An arginine on a loop of the Rho-binding antiterminator from Undibacterium is the landmark of this site: its charged tip can donate hydrogen bonds, while its long stem offers a surface for nonpolar side chains. The binder is a nanobody, with binding loops CDR1, CDR2 and CDR3.

Target: MNNTPENTYRSVNCEFHDVLEALATRRQRCVLVYLAEDGSTQTCEALITDVYAKAGADYLRLDNASELRLDRLLQVDGERPEQFELRFPNR

Starting nanobody: QVQLVESGGGLVQAGGSLRLSCAASGSTSSILAMGWYRQAPGKQRELVAVINAPGNAHYADSVEGRSTISSDNAKNTVYLQLSSLKPEDTAVYYCNAQLLSPEGPYRVDEYWGQGTQVTVSS

Numbering runs sequentially along each chain, not by an antibody scheme. Every structure and effect here is computed, and none has been confirmed by experiment.

The arginine is the target's Arg80, met by CDR1 and CDR3. CDR2 lies against the target's Leu35, Asp71 and Arg72. Each mutant changes the nanobody and is compared with the parent, the best design so far.

## S29G

Ser29 in CDR1 only grazes the target's Arg80. The S29G mutant should bind the target about as well as the parent does. Glycine keeps that faint contact, so the hydroxyl probably contributes little. The parent stays.

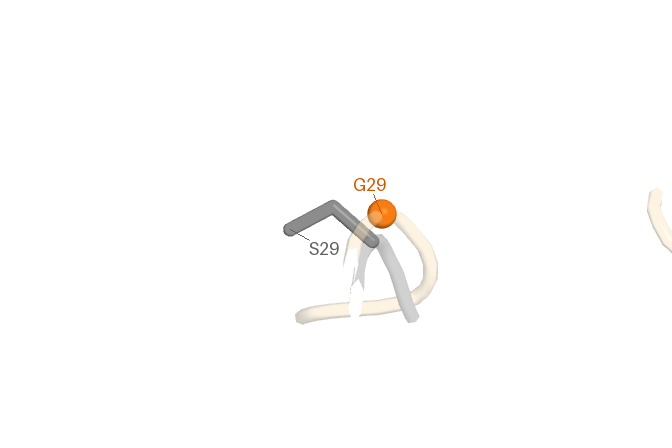
S29G, with the old side chain gray and the new residue orange; target residues, blue in these close-ups, are too distant to appear. Dashes in these pictures mark polar contacts in a single prediction; only those that persist from model to model count as bonds in the text.

## V50K+Y59K

In CDR2, Val50 rests on the target's Leu35, while Tyr59 touches its Glu6 and makes a backbone hydrogen bond to its Asn7. Predicted consequence of V50K+Y59K: greatly weakened binding. The complex cannot be modelled reliably, so new contacts are unknown. A charge against leucine could be costly, but the changes are not separated here. Both are dropped.

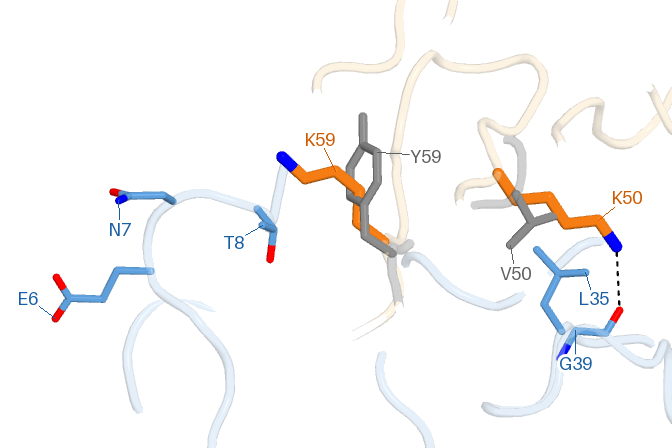
V50K+Y59K, with the target's Glu6, Asn7 and Leu35.

## H58F

His58 in CDR2 touches the target's Glu37 and Arg72, hydrogen bonding to the former's backbone and to the latter. H58F is expected to strengthen the complex greatly. Phe58 gives up those bonds and lies against the target's Leu35, Asp71 and Arg72. Its flat, nonpolar ring probably covers the leucine and the arginine's stem better than histidine can. This mutant becomes the parent.

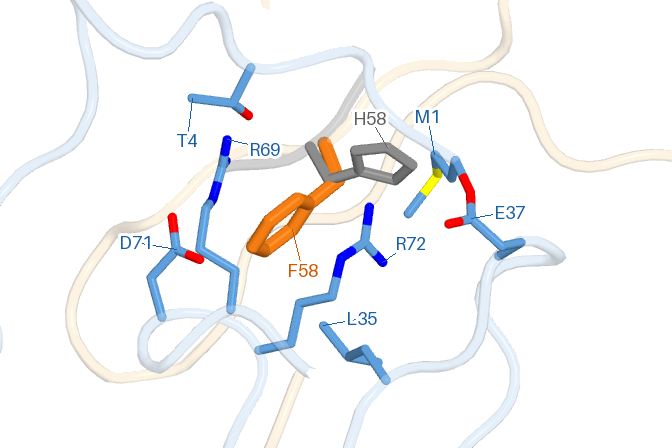
H58F, with the target's Leu35, Glu37, Asp71 and Arg72.

## S29G with Phe58

In this parent, Ser29 makes a backbone hydrogen bond to the target's Arg80. The S29G mutant should bind about as avidly as the parent. Gly29 merely brushes the arginine, suggesting that this bond is dispensable. Serine stays.

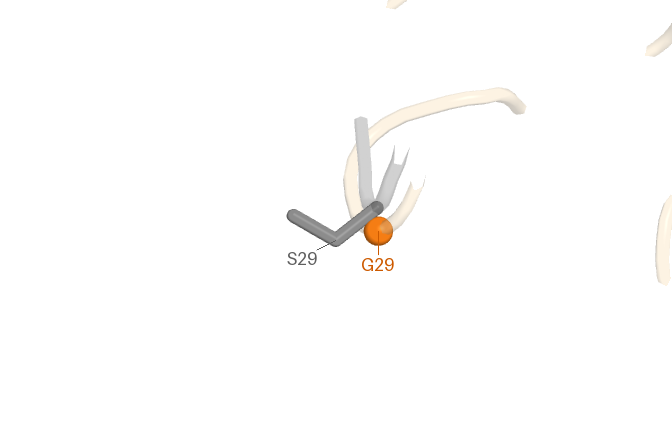
S29G in the Phe58 background, with no target residue near enough to draw.

## N56F

Asn56 in CDR2 leans on the target's Asp71. Predicted consequence of N56F: preserved binding. The ring keeps that contact and reaches the target's Arg10, Ser11 and Val12. Touching more surface does not guarantee a gain, perhaps because covering polar groups has its own cost. The parent is unchanged.

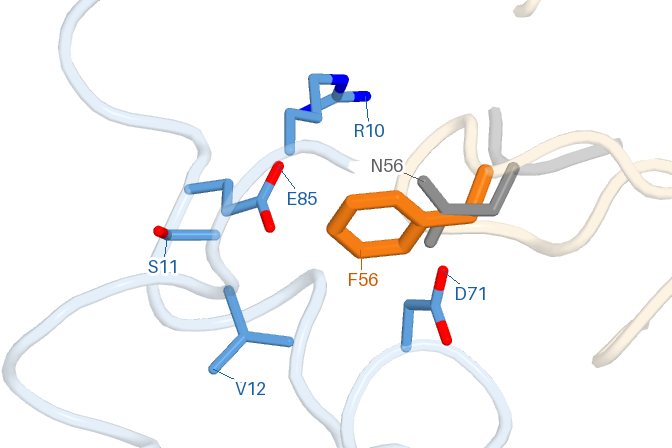
N56F, with the target's Arg10, Ser11, Val12 and Asp71.

## L100I

Leu100 in CDR3 lies against the target's Arg80. L100I is expected to leave the complex about as strong as before. Isoleucine keeps the contact, which apparently tolerates different branching. Leucine stays.

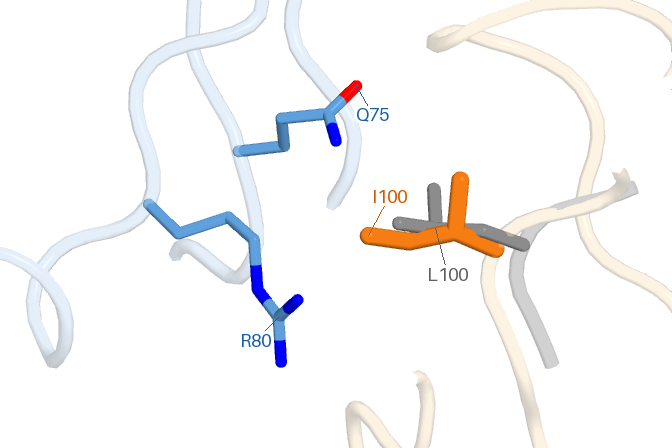
L100I, with the target's Gln75 and Arg80.

## L32I

Leu32 in CDR1 spans the target's Leu74 and Arg80. The L32I mutant should bind less avidly than the parent. Ile32 retains Leu74 but loses Arg80. Isoleucine branches closer to the backbone, and here that shape seems unable to meet both partners. The change is dropped.

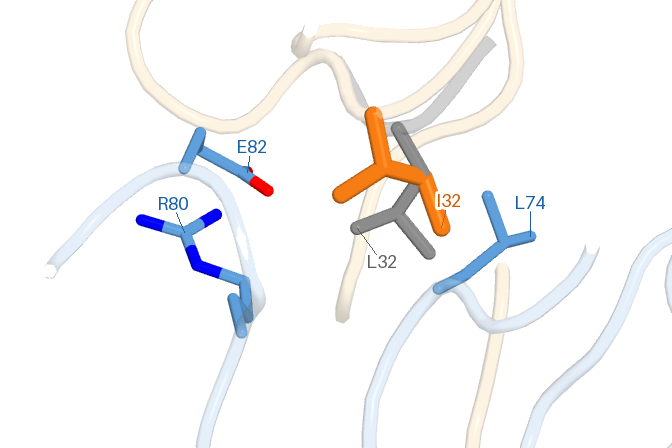
L32I, with the target's Leu74, Arg80 and Glu82.

## P54I+F58W

Pro54 in CDR2 touches the target's Pro81 and Glu82, and its backbone hydrogen bonds to Arg10. Phe58 covers the target's Leu35, Asp71 and Arg72. Predicted consequence of P54I+F58W: greatly weakened binding. Ile54 trades the target's Pro81 for Glu85, while Trp58 keeps only Arg72. Tryptophan may be too bulky to settle against Leu35, though either change could be responsible. Neither is kept.

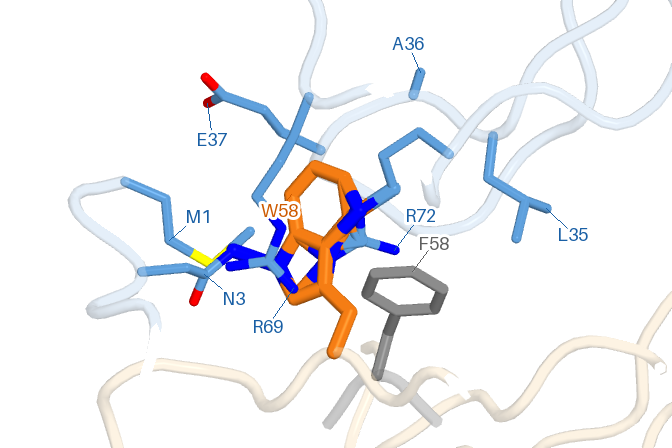
F58W from the double mutant, with the target's Leu35, Glu37, Arg69 and Arg72.

## N56Y

Asn56 still rests on the target's Asp71. N56Y is expected to leave the strength of the complex essentially unchanged. Tyrosine touches the target's Arg10, Val12 and Asp71 and hydrogen bonds to the backbone of Ser11. That bond may only replace one with water. Asparagine stays.

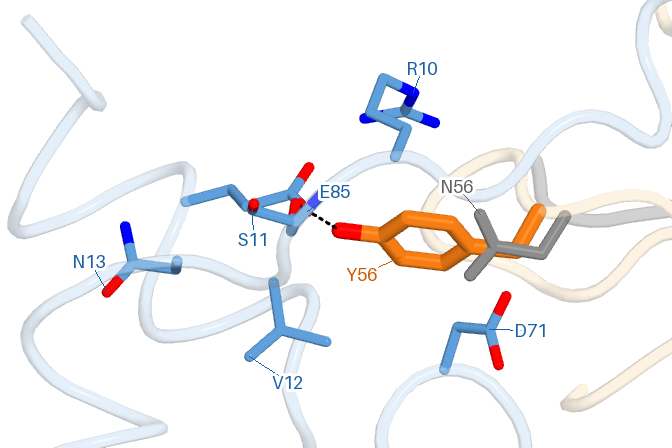
N56Y, with the target's Arg10, Ser11, Val12 and Asp71.

## N52T

Asn52 in CDR2 hydrogen bonds to the backbone of the target's Asp71. The N52T mutant should bind more avidly than the parent. Thr52 meets the target's Leu74, and the binder's Asn56 takes over the bond to Asp71. Threonine's methyl group probably adds nonpolar contact while the backbone stays satisfied. This is the new parent.

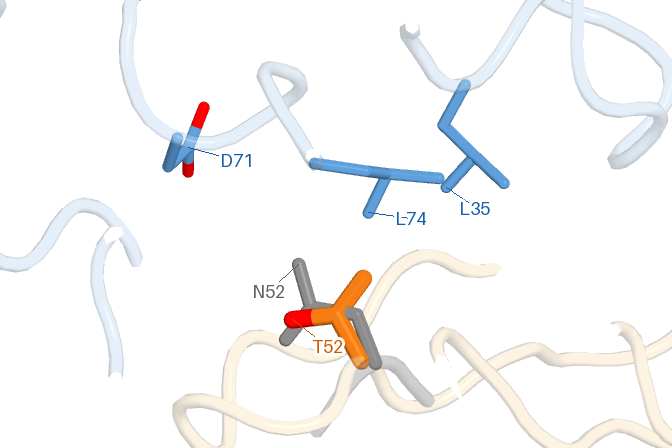
N52T, with the target's Leu35, Asp71 and Leu74.

## I31V+Y106D

Ile31 in CDR1 bonds through its backbone to the target's Arg80. Tyr106 in CDR3 touches the target's Val31, Gln75 and Asp77, with a backbone hydrogen bond to Thr43. Predicted consequence of I31V+Y106D: preserved binding. The binder's new valine keeps its backbone bond. Asp106 still touches the target's Val31 and hydrogen bonds to Gln75, as does the backbone of the binder's Pro105. These bonds may offset the lost ring. The parent stays.

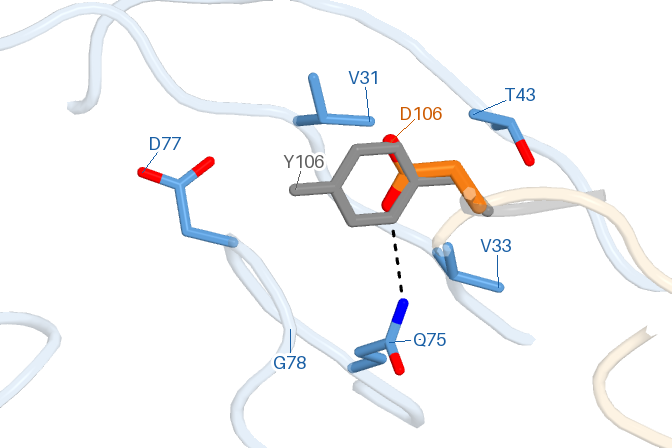
Y106D from the double mutant, with the target's Val31, Thr43, Gln75 and Asp77.

## Y59R

Tyr59 now touches Asn3, near the target's N-terminus. Y59R is expected to leave the complex about as stable as before. The binder shifts, and Arg59 forms a salt bridge with the target's Glu6 and a backbone hydrogen bond to Asn7. Exposed salt bridges often add little. Tolerance of a positive charge here also points, tentatively, to V50K as the problem in V50K+Y59K. Tyrosine stays.

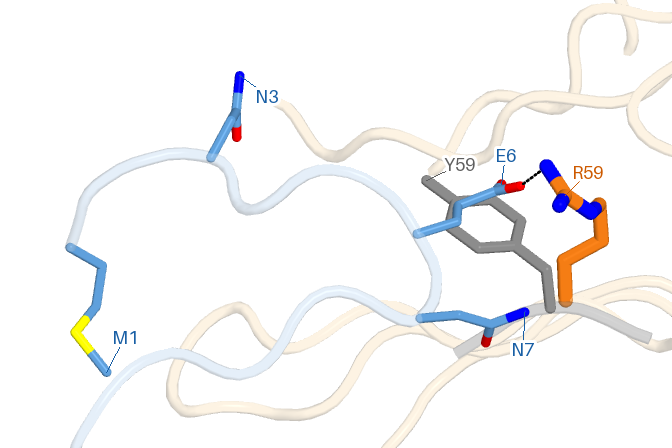
Y59R, with the target's Asn3, Glu6 and Asn7.

## F58V

Phe58 sits against the target's Leu35, Asp71 and Arg72. The F58V mutant should bind far less avidly than the parent. Valine reaches only Arg72, and the binder changes position. Being nonpolar is apparently not enough without the ring's reach. Phenylalanine stays.

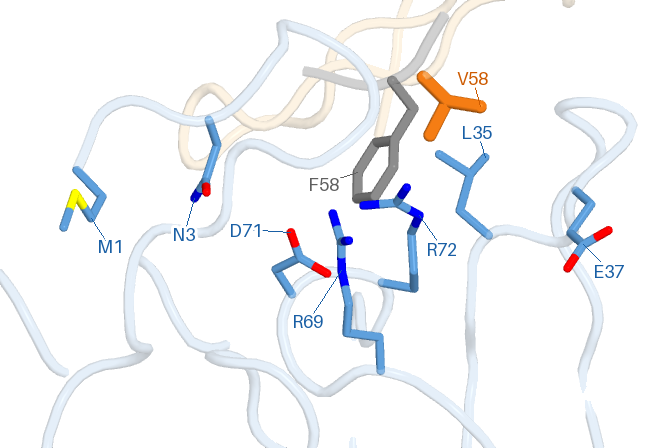
F58V, with the target's Leu35, Asp71 and Arg72.

## P54A+N56F

Pro54 touches the target's Pro81 and Glu82 and bonds through its backbone to Arg10. Asn56 hydrogen bonds to the target's Arg10 and the backbone of Asp71. Predicted consequence of P54A+N56F: strengthened binding. The binder shifts, Ala54 keeps proline's contacts, and Phe56 lies against the target's Arg10, Val12 and Asp71. Alanine may free the loop to seat the ring. N56F alone made no clear difference, but that was before Thr52, so the credit cannot be divided. Both changes enter the parent.

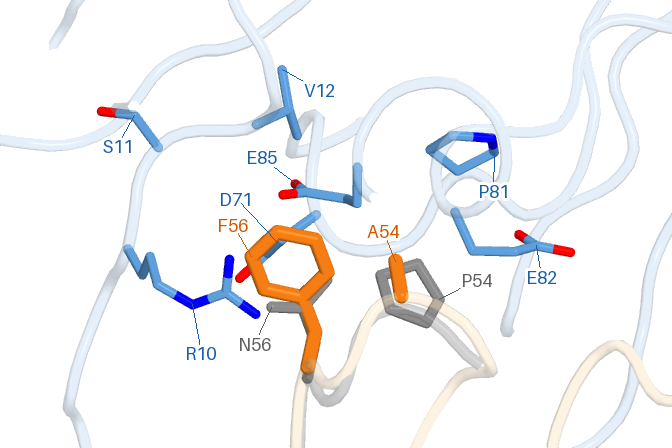
P54A+N56F, with the target's Arg10, Val12, Asp71, Pro81 and Glu82.

## L100Q+Y106N

Leu100 touches the target's Gln75 and Arg80, and Tyr106 its Val31 and Asp77. L100Q+Y106N is expected to leave binding much as it is. Gln100 hydrogen bonds to both of leucine's partners, while Asn106 keeps the target's Val31 and makes a backbone bond to Thr43. This part of CDR3 seems to accept polar and nonpolar contacts alike. The parent stays.

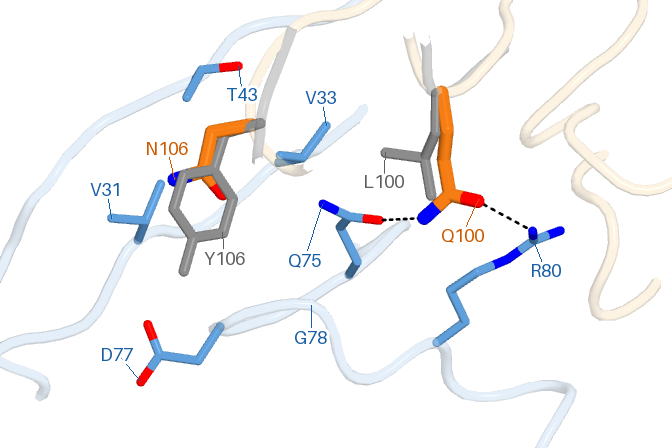
L100Q+Y106N, with the target's Val31, Thr43, Gln75 and Arg80.

## L32F

Leu32 still bridges the target's Leu74 and Arg80. The L32F mutant should bind less avidly than the parent. The ring meets the target's Thr41 and Leu74 but misses Arg80, and the binder's Ser29 also loses its bond to that arginine. Extra bulk seems no substitute for fit. The change is dropped.

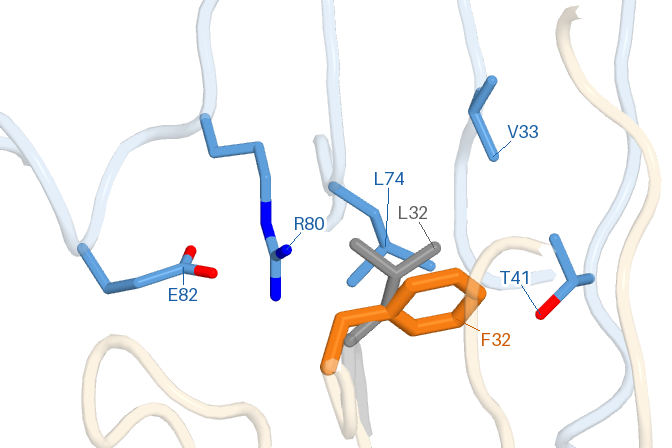
L32F, with the target's Thr41, Leu74 and Arg80.

## L32N

The same leucine, between the target's Leu74 and Arg80, becomes asparagine. Predicted consequence of L32N: weakened binding. Asn32 keeps only Leu74, and the Ser29 bond goes again. Like isoleucine and phenylalanine, asparagine loses the target's Arg80, which suggests that leucine's value lies in reaching both partners. Leucine stays.

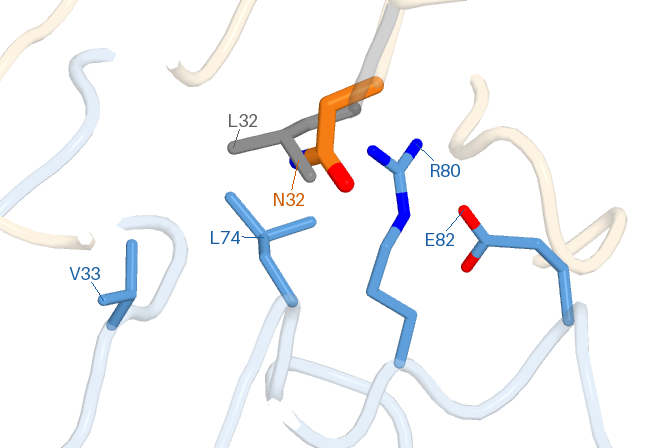
L32N, with the target's Val33, Leu74 and Arg80.

## F56Q+F58D

Phe56 covers the target's Arg10, Val12 and Asp71, and Phe58 its Leu35, Asp71 and Arg72. F56Q+F58D is expected to weaken the complex greatly. Gln56 hydrogen bonds to the target's Asp71 and Asp58 forms a salt bridge with Arg72, but both lose their nonpolar partners. The polar bonds probably cannot repay that loss. F58V makes position 58 the likelier cause, although this pair does not isolate it. Neither change is kept.

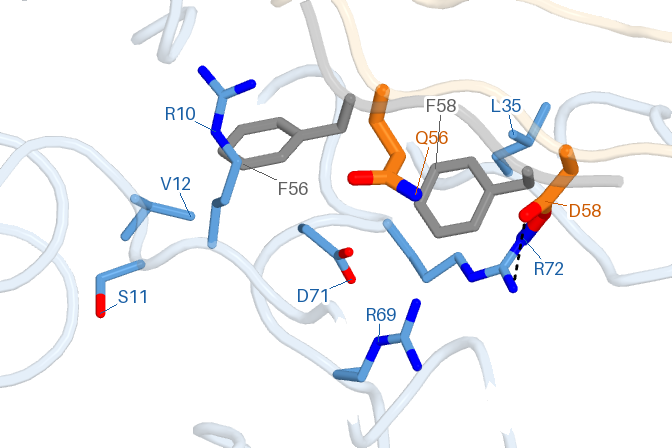
F56Q+F58D, with the target's Arg10, Val12, Leu35, Asp71 and Arg72.

## What the target wants

The best design carries N52T+P54A+N56F+H58F, all in CDR2. It is predicted to bind far more strongly than the starting nanobody, with a confidently modelled interface.

Final nanobody: QVQLVESGGGLVQAGGSLRLSCAASGSTSSILAMGWYRQAPGKQRELVAVITAAGFAFYADSVEGRSTISSDNAKNTVYLQLSSLKPEDTAVYYCNAQLLSPEGPYRVDEYWGQGTQVTVSS

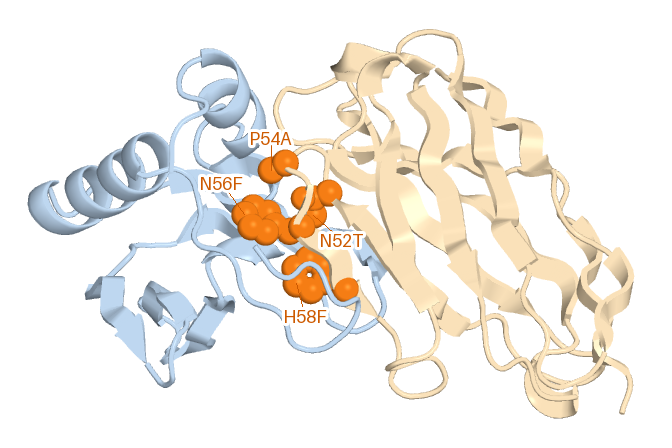
The final complex, with the target pale blue, the binder pale orange and side chains that differ from the start as orange spheres.

The predictions favor well-fitted nonpolar contact around the target's Leu35 and Leu74. Binder position 58 matters most, and prefers phenylalanine across Leu35, Asp71 and Arg72. Position 32 prefers leucine between the target's Leu74 and Arg80, and position 52 prefers threonine to asparagine beside Leu74. Ala54 and Phe56 are favored as a pair near the target's Arg10. Val50, which rests on the target's Leu35, is best left uncharged, though that evidence is indirect.

Binder positions 29, 31, 59, 100 and 106 appear more permissive, although 31 and 106 were changed only in pairs. The hydrogen bonds from the binder's Tyr37 and Gln98 to the target's Gly39, and from Gln98 to Thr41, remain in the final model, but their worth is untested.

The predictions argue against a small side chain at 58, and less certainly against a bulkier or charged one. They also disfavor replacements at 32 that lose the target's Arg80, and trading nonpolar contact near Leu35 for hydrogen bonds or salt bridges.